# A nanobody against a bacterial Rieske 2Fe-2S domain-containing protein

This site on a bacterial Rieske 2Fe-2S domain-containing protein mixes hydrophobic side chains, exposed strand backbone and lysines. A lysine offers both a charged tip and a greasy stem, so a binder has to balance charge pairing against packing while lining up with the strands. All structures and binding effects here were computed, and none was measured.

Target sequence: MGKSRENKRKPPREGRTITVGRAESVPVGRGATVKMKDGSEIALFNVGGQFHAIENFCPHKGYPIADSRLYGNIVECEHHGWRFDVRNGECYTKAGCSLERFDVAIEDGWIRITI

Starting nanobody: QVQLVESGGGLVQAGGSLKVSCAASGRTFSDLAMAWFRQAPGKEREFVSGIEWDGDTFYADSVKGRFTISRDNTKNTVSLQMDSLKPEDTAVYYCAAQPPPYLSGYSSGGYDYWGQGTQVTVSS

Predicted complex (target, then binder):
């Protein structure tokens, strides 16, 4: 297993909304990585025009998941096949390994995430 | 705020090489994602290449293998080495920047800061 990214796994909760880019930049059925100033990341997914955001960190070995294959609401880590529901971060592969989700809104074509 | 100034444009024959550079001032350069865009007459501006604060690079399919983006955080510059140039590479080349947070690997939208451009002309 590669080295863990746990101290930069996700942005700290601050109760604030950030703007990360244009909704049109993420095609339907695809994900994108949000890169934060502190080195943490959020995985953002466009599912049928609805955006969902979860940690960009597969708990198995810390691999990013934002570019992984998306089947409806389920993202599957391409390295070891761990599966997560992007709407809520639930891990279907192993109990207790769920990912934190973040609220996402689209305002005037801009993606806003609450962290 | 960030100010961006491009340089290095010019006239070059097809098959030749040219390097364009972009100097950034005003904000900490090392936390910016930087990109080059280009616009030919009568066409929409298009992404050419990008380099993120952590060094990850991205290229449009039309330039991949021919263009190389690099950054120098000590001089606050981003450069685009353009090899094997073709007449269709003729355009005004714009430097652009966005601070984090940003969408990695995607080229459209979100760039807050733009230079005035430098002309690159590739003759047959």
């Amino acid at each position: 297993m590669g080295k863990s990214r746990e101290n930069k796994r996700k942005p700290p909760r601050e109760g604030r909304t950030i703007t990360v880019g244009r909704a049109e930049s993420v095609p339907v059925g695809r994900g994108a990585t949000v890169k934060m100033k502190d080195g943490s990341e959020i995985a953002l997914f466009n599912v049928g025009g609805q955006f969902h955001a979860i940690e960009n960190f597969c708990p198995h070995k810390g691999y990013p998941i934002a570019d992984s294959r998306l089947y409806g609401n389920i993202v599957e880590c391409e390295h070891h096949g761990w599966r997560f529901d992007v709407r809520n971060g639930e891990c279907y592969t192993k109990a207790g390994c769920s990912l934190e989700r973040f609220d996402v809104a689209i305002e005037d074509g801009w993606i806003r995430i609450t962290i | 705020q960030v100010q961006l100034v491009e340089s290095g444009g010019g006239l070059v024959q097809a098959g030749g090489s040219l390097k364009v550079s972009c100097a950034a001032s005003g904000r900490t350069f090392s936390d910016l994602a930087m990109a080059w865009f280009r616009q030919a007459p009568g066409k929409e501006r298009e992404f050419v290449s990008g380099i993120e604060w952590d060094g990850d690079t991205f290229y449009a399919d039309s330039v991949k293998g021919r263009f190389t983006i690099s950054r120098d955080n000590t001089k606050n510059t981003v450069s685009l080495q353009m090899d094997s140039l073709k007449p269709e590479d003729t355009a005004v080349y714009y430097c652009a920047a966005q601070p984090p947070p940003y969408l990695s690997g995607y080229s459209s939208g979100g760039y807050d800061y733009w230079g005035q451009g430098t002309q690159v002309t590739v003759s047959s």

Numbering runs sequentially along each chain and follows no antibody scheme. Every edit was made to the nanobody, starting from the best design so far.

## CDR3 along the target's strands

The first variant carried P101V, replacing a CDR3 proline that rested on the target's I18, V20 and M36. With this edit, the nanobody was predicted to bind far less strongly, and the starting design stayed. No reliable pose emerged. Valine is also hydrophobic, so the loss may have come from removing proline's restraint on the loop.

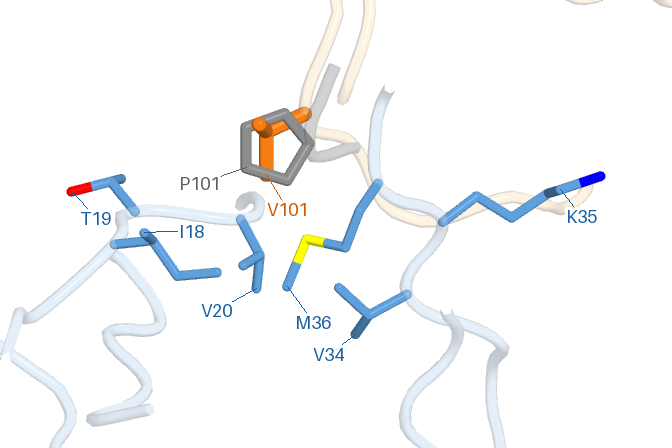
P101V near target I18, V20 and M36, with the old side chain gray, the new one orange and target residues blue. Here and below, any dashes link polar atoms that lie close in one sampled model; only those that persist from model to model count as bonds in the text.

The next variant paired E52Q with Y102Q. In CDR2, E52 formed a salt bridge with target K35, while Y102 lay against that lysine and hydrogen-bonded to it backbone to backbone. The pair fell far short of the best design so far in predicted binding. Its placement was uncertain, and the loss of charge could not be separated from the loss of the ring.

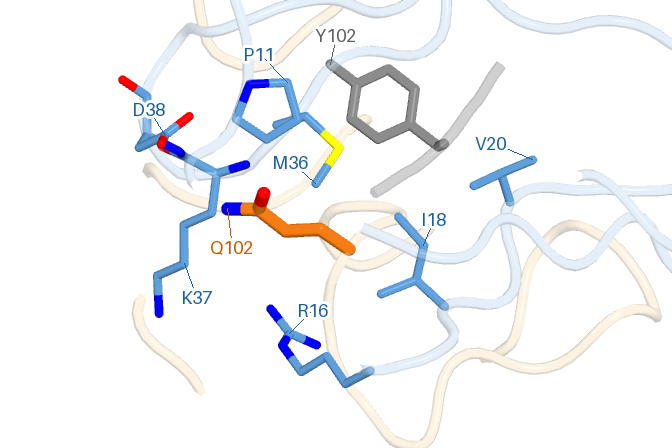
Y102Q, laid onto the earlier pose, near target V20, M36 and K37.

L103Y changed a leucine that touched target V20 and G21 and shared a backbone hydrogen bond with V20. The predicted outcome was much looser binding, so leucine stayed. The model could not settle on a complex, perhaps because tyrosine was too bulky to lie so close to the strand.

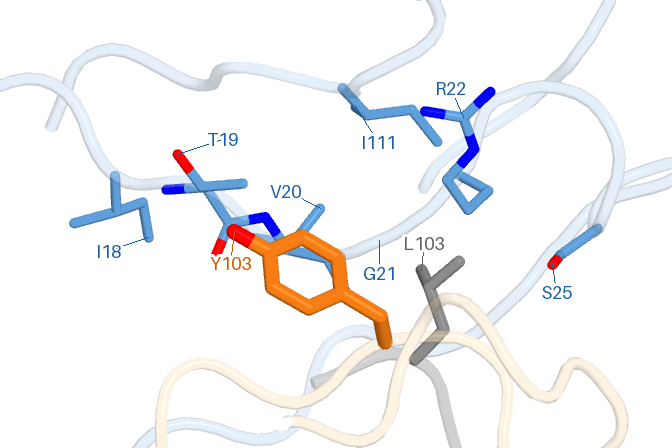
L103Y, laid onto the earlier pose, near target V20 and G21.

## CDR2 and the lysine-bearing face

D56Y replaced a CDR2 aspartate that was salt-bridged to target K35. Edited this way, the nanobody was expected to bind far more weakly, and the edit was dropped. There was no dependable pose to inspect, but either the missing charge or the added bulk could have been responsible.

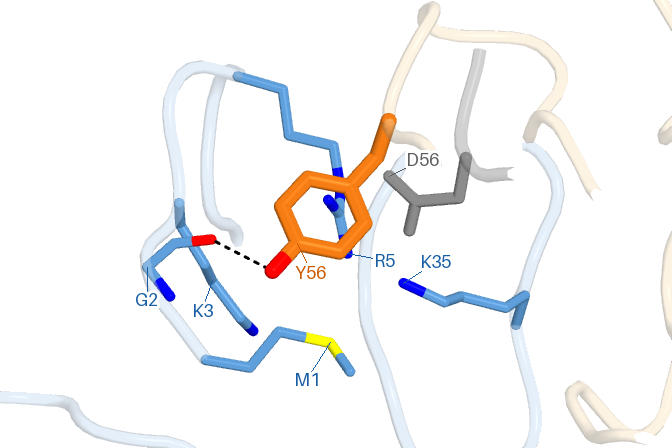
D56Y near target K3, R5 and K35.

D54L removed another aspartate paired with target K35. This variant heavily underperformed the best design so far in the prediction and could not be placed with confidence. In the starting arrangement, leucine probably offered nothing to make up for the salt bridge.

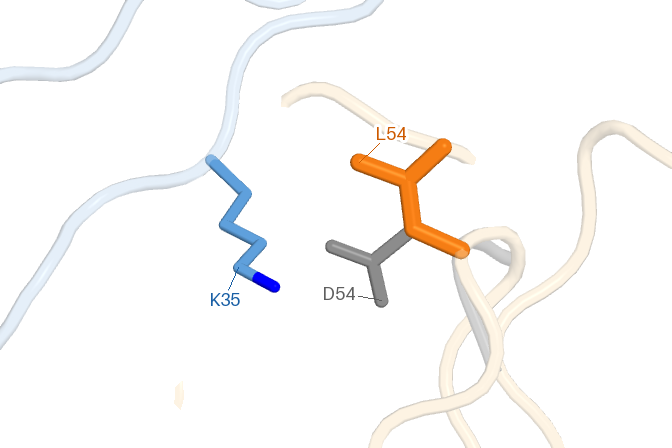
D54L, laid onto the earlier pose, beside target K35.

P100Y exchanged a CDR3 proline that leaned on target K37. Binding was predicted to be tighter, and this became the best design so far. Y100 covered both M36 and K37 of the target, and the nanobody's W53 also came to rest on K37. Meanwhile, E52, D54 and D56 lost their salt bridges to target K35. Broader packing around the methionine and the lysine's stem apparently outweighed those charge pairs.

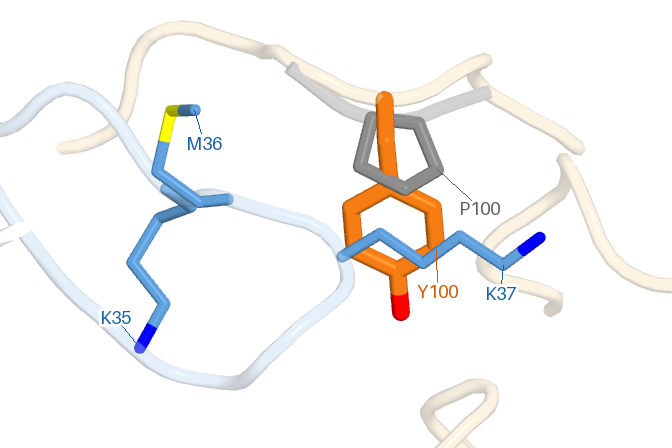
P100Y beside target K35, M36 and K37.

D54V came next, at an aspartate that now only grazed target K37 and G39. The nanobody was predicted to bind more strongly, and the edit was carried forward. V54 sat against target D38 and G39, plausibly adding packing while removing a negative charge near D38. Unlike D54L, this edit had no salt bridge to give up, so the contrast may reflect the surroundings as much as side-chain shape.

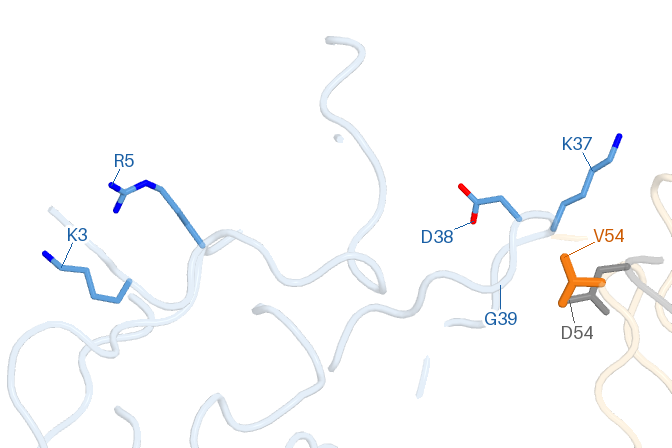
D54V beside target K37, D38 and G39.

## The hydrophobic patch and the neighbors of target K35

P101I altered the proline that now lay on target I18 and V20. In predicted binding, this variant trailed the best design so far by a wide margin and was discarded. No credible pose was found. As with valine, hydrophobicity seemed a poor substitute for the proline ring.

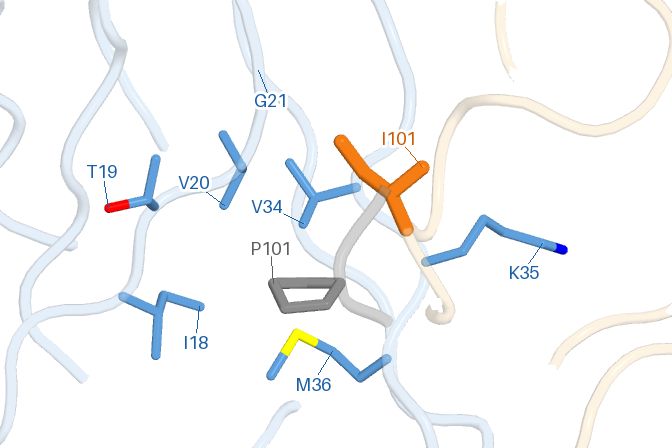
P101I, laid onto the earlier pose, near target I18, V20 and M36.

E52D shortened a glutamate that by now just brushed target K35. The computed outcome was far looser binding, so glutamate stayed. The complex was poorly defined, and such a marginal contact did not explain so large a loss.

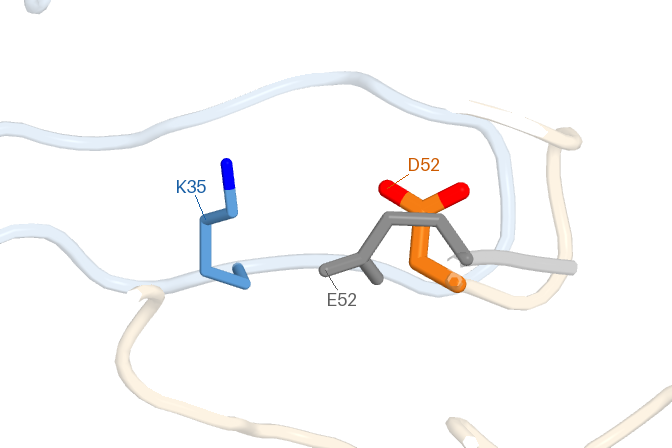
E52D, laid onto the earlier pose, beside target K35.

P101A put a small side chain where proline met target I18 and V20. With alanine, the nanobody was expected to bind much less strongly, and proline was kept. A101 touched target I18, V20 and M36, but the pose shifted. Y100 reached target I18 and made a backbone hydrogen bond with K37, and L103 regained its backbone bond to target V20. However, the nanobody's S30 lost a hydrogen bond to target K37, and V54 left D38 and G39. Proline probably held the loop so that CDR1 and CDR2 could engage alongside it.

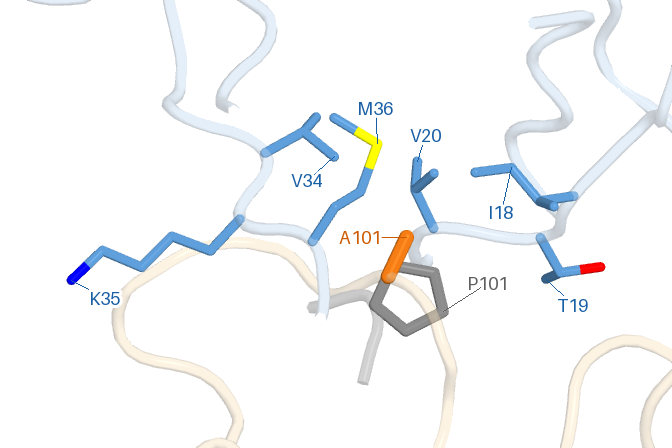
P101A near target I18, V20 and M36.

P101L tried a longer side chain in place of the same proline, against target I18 and V20. This variant lagged far behind the best design so far in the prediction and gave no trustworthy pose. Small, branched and long replacements had all fared badly, which pointed to backbone shape more than size.

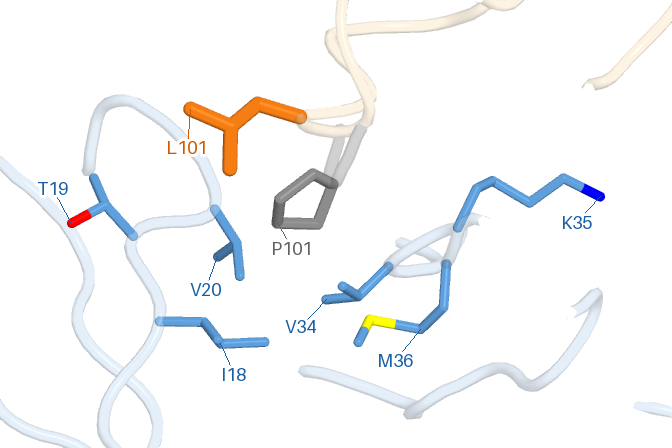
P101L, laid onto the earlier pose, near target I18, V20 and M36.

S104P replaced a CDR3 serine that touched target T33 and hydrogen-bonded to it through the backbone. Binding was predicted to be looser, so serine stayed. P104 contacted target T33 and K35, but the hydrogen bond was gone. Proline has no backbone NH to donate, which likely explained the loss.

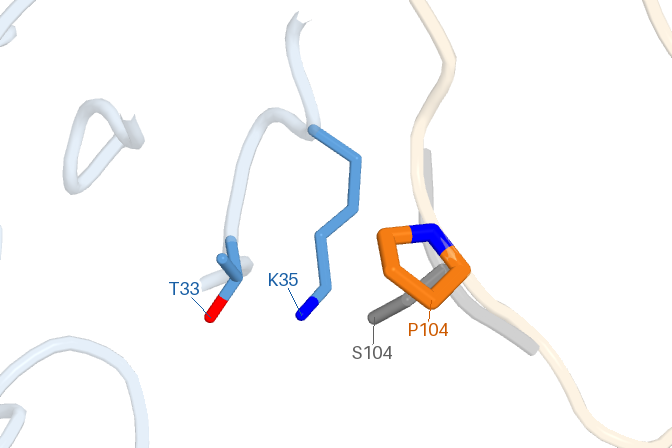
S104P beside target T33 and K35.

## The rim and the aromatic contacts

A33S and F58N were made together. The nanobody's A33, in CDR1, had no lasting contact with the target, and F58, in CDR2, only skimmed target K35. The edited nanobody was predicted to bind more strongly and became the best design so far. Neither S33 nor N58 touched the target consistently, so the contacts did not explain the gain, and neither edit could be credited alone.

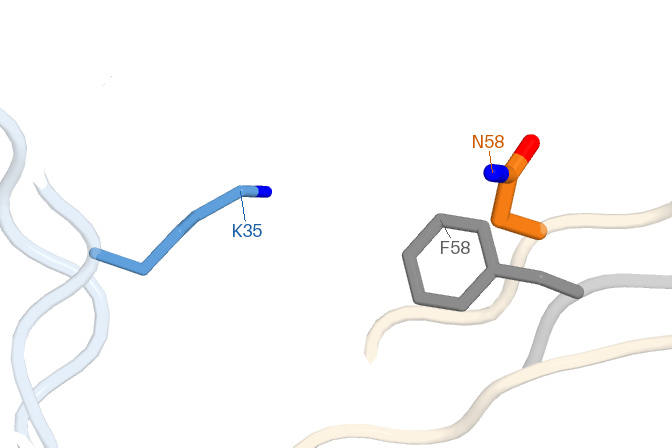
F58N near target K35.

E52D was tried again on this design, where E52 had no persistent target contact. The variant greatly underperformed the best design so far in computed binding and was dropped. Again its position was unresolved. Glutamate may have supported the nanobody's own loops, though the contacts offered no explanation.

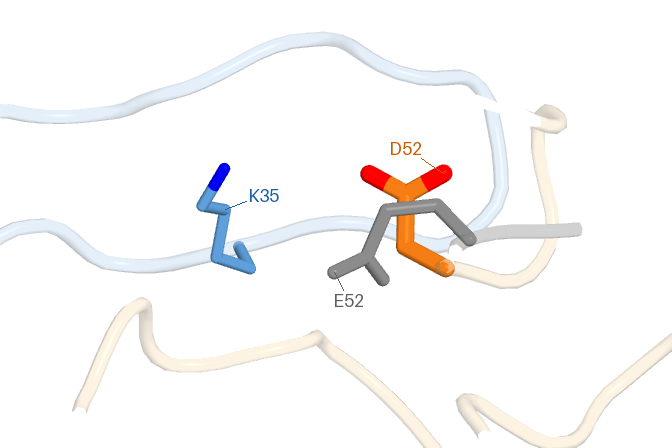
E52D, laid onto the earlier pose, near target K35.

Y102F removed the hydroxyl from the tyrosine that lay along target K35 and bonded to its backbone. Predicted binding was about level with the best design so far, which was retained. F102 kept both the packing and the backbone hydrogen bond, suggesting that the hydroxyl added little.

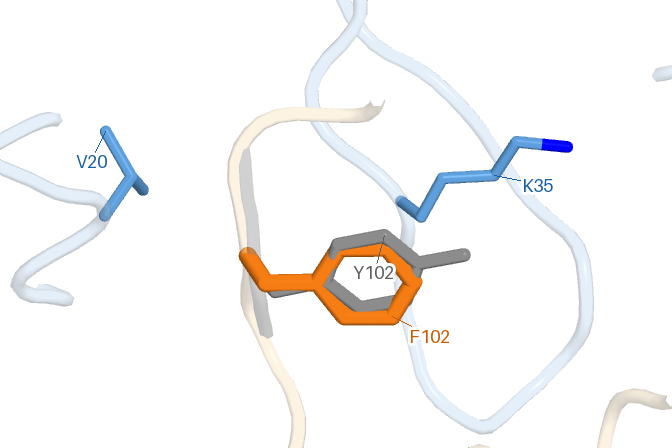
Y102F beside target V20 and K35.

Y100P restored the original proline in place of the tyrosine covering target M36 and K37. With this edit, the nanobody was expected to bind far less strongly, so tyrosine stayed. No convincing pose remained, suggesting that the other retained edits could not compensate for losing the aromatic ring.

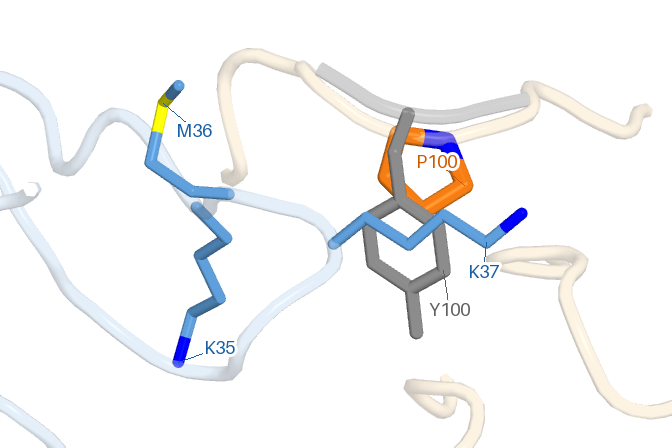
Y100P beside target K35, M36 and K37.

S30G removed the side chain of a CDR1 serine that hydrogen-bonded to target K37. The variant roughly matched the best design so far in predicted binding and was not adopted. G30 bonded to K37 through its backbone, so the serine hydroxyl appeared dispensable.

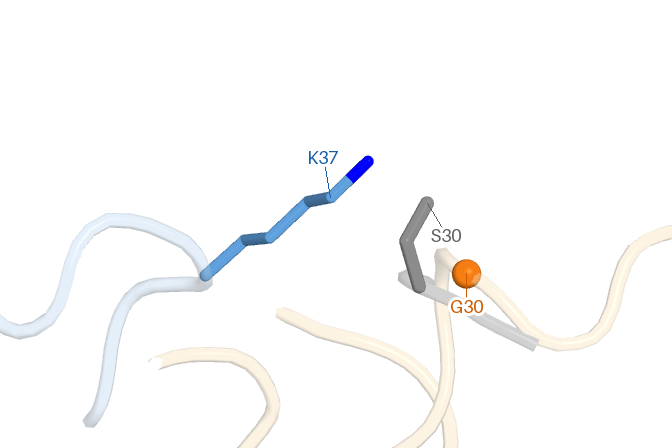
S30G beside target K37.

## The whole interface

The best design overall carried A33S, D54V, F58N and P100Y. It was predicted to bind far better than the starting nanobody, and its interface was modelled with confidence.

Final nanobody: QVQLVESGGGLVQAGGSLKVSCAASGRTFSDLSMAWFRQAPGKEREFVSGIEWVGDTNYADSVKGRFTISRDNTKNTVSLQMDSLKPEDTAVYYCAAQPYPYLSGYSSGGYDYWGQGTQVTVSS

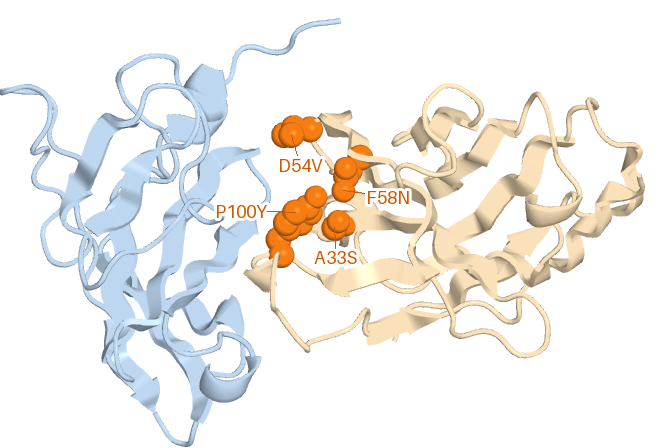
The final complex, with the target pale blue, the nanobody pale orange and side chains that differ from the start as orange spheres.

## What this target wants

The predictions favored a CDR3 that followed the target's strands closely. It needed tyrosine at 100 over target M36 and K37, proline at 101 on I18 and V20, and leucine at 103 against V20 and G21. Position 102 accepted tyrosine or phenylalanine along target K35. Backbone hydrogen bonds from 102 to target K35 and from S104 to target T33 aligned the loop, while Y106 rested on target P27.

Around this core, the nanobody's S30, D31 and W53 met target K37 with a hydrogen bond, a salt bridge and packing, respectively. Valine suited position 54 beside target D38 and G39 in the design carrying Y100, and D56 ended up paired with target K8. S33 and N58 were favored as a pair, for reasons that remained unclear.

The predictions argued against replacing P101, putting proline at 100 or 104, placing tyrosine at 56 or 103, and shortening E52, even when it seemed idle. Overall, they favored a well-shaped loop packed around the target's lysines over a cluster of acidic side chains aimed at K35.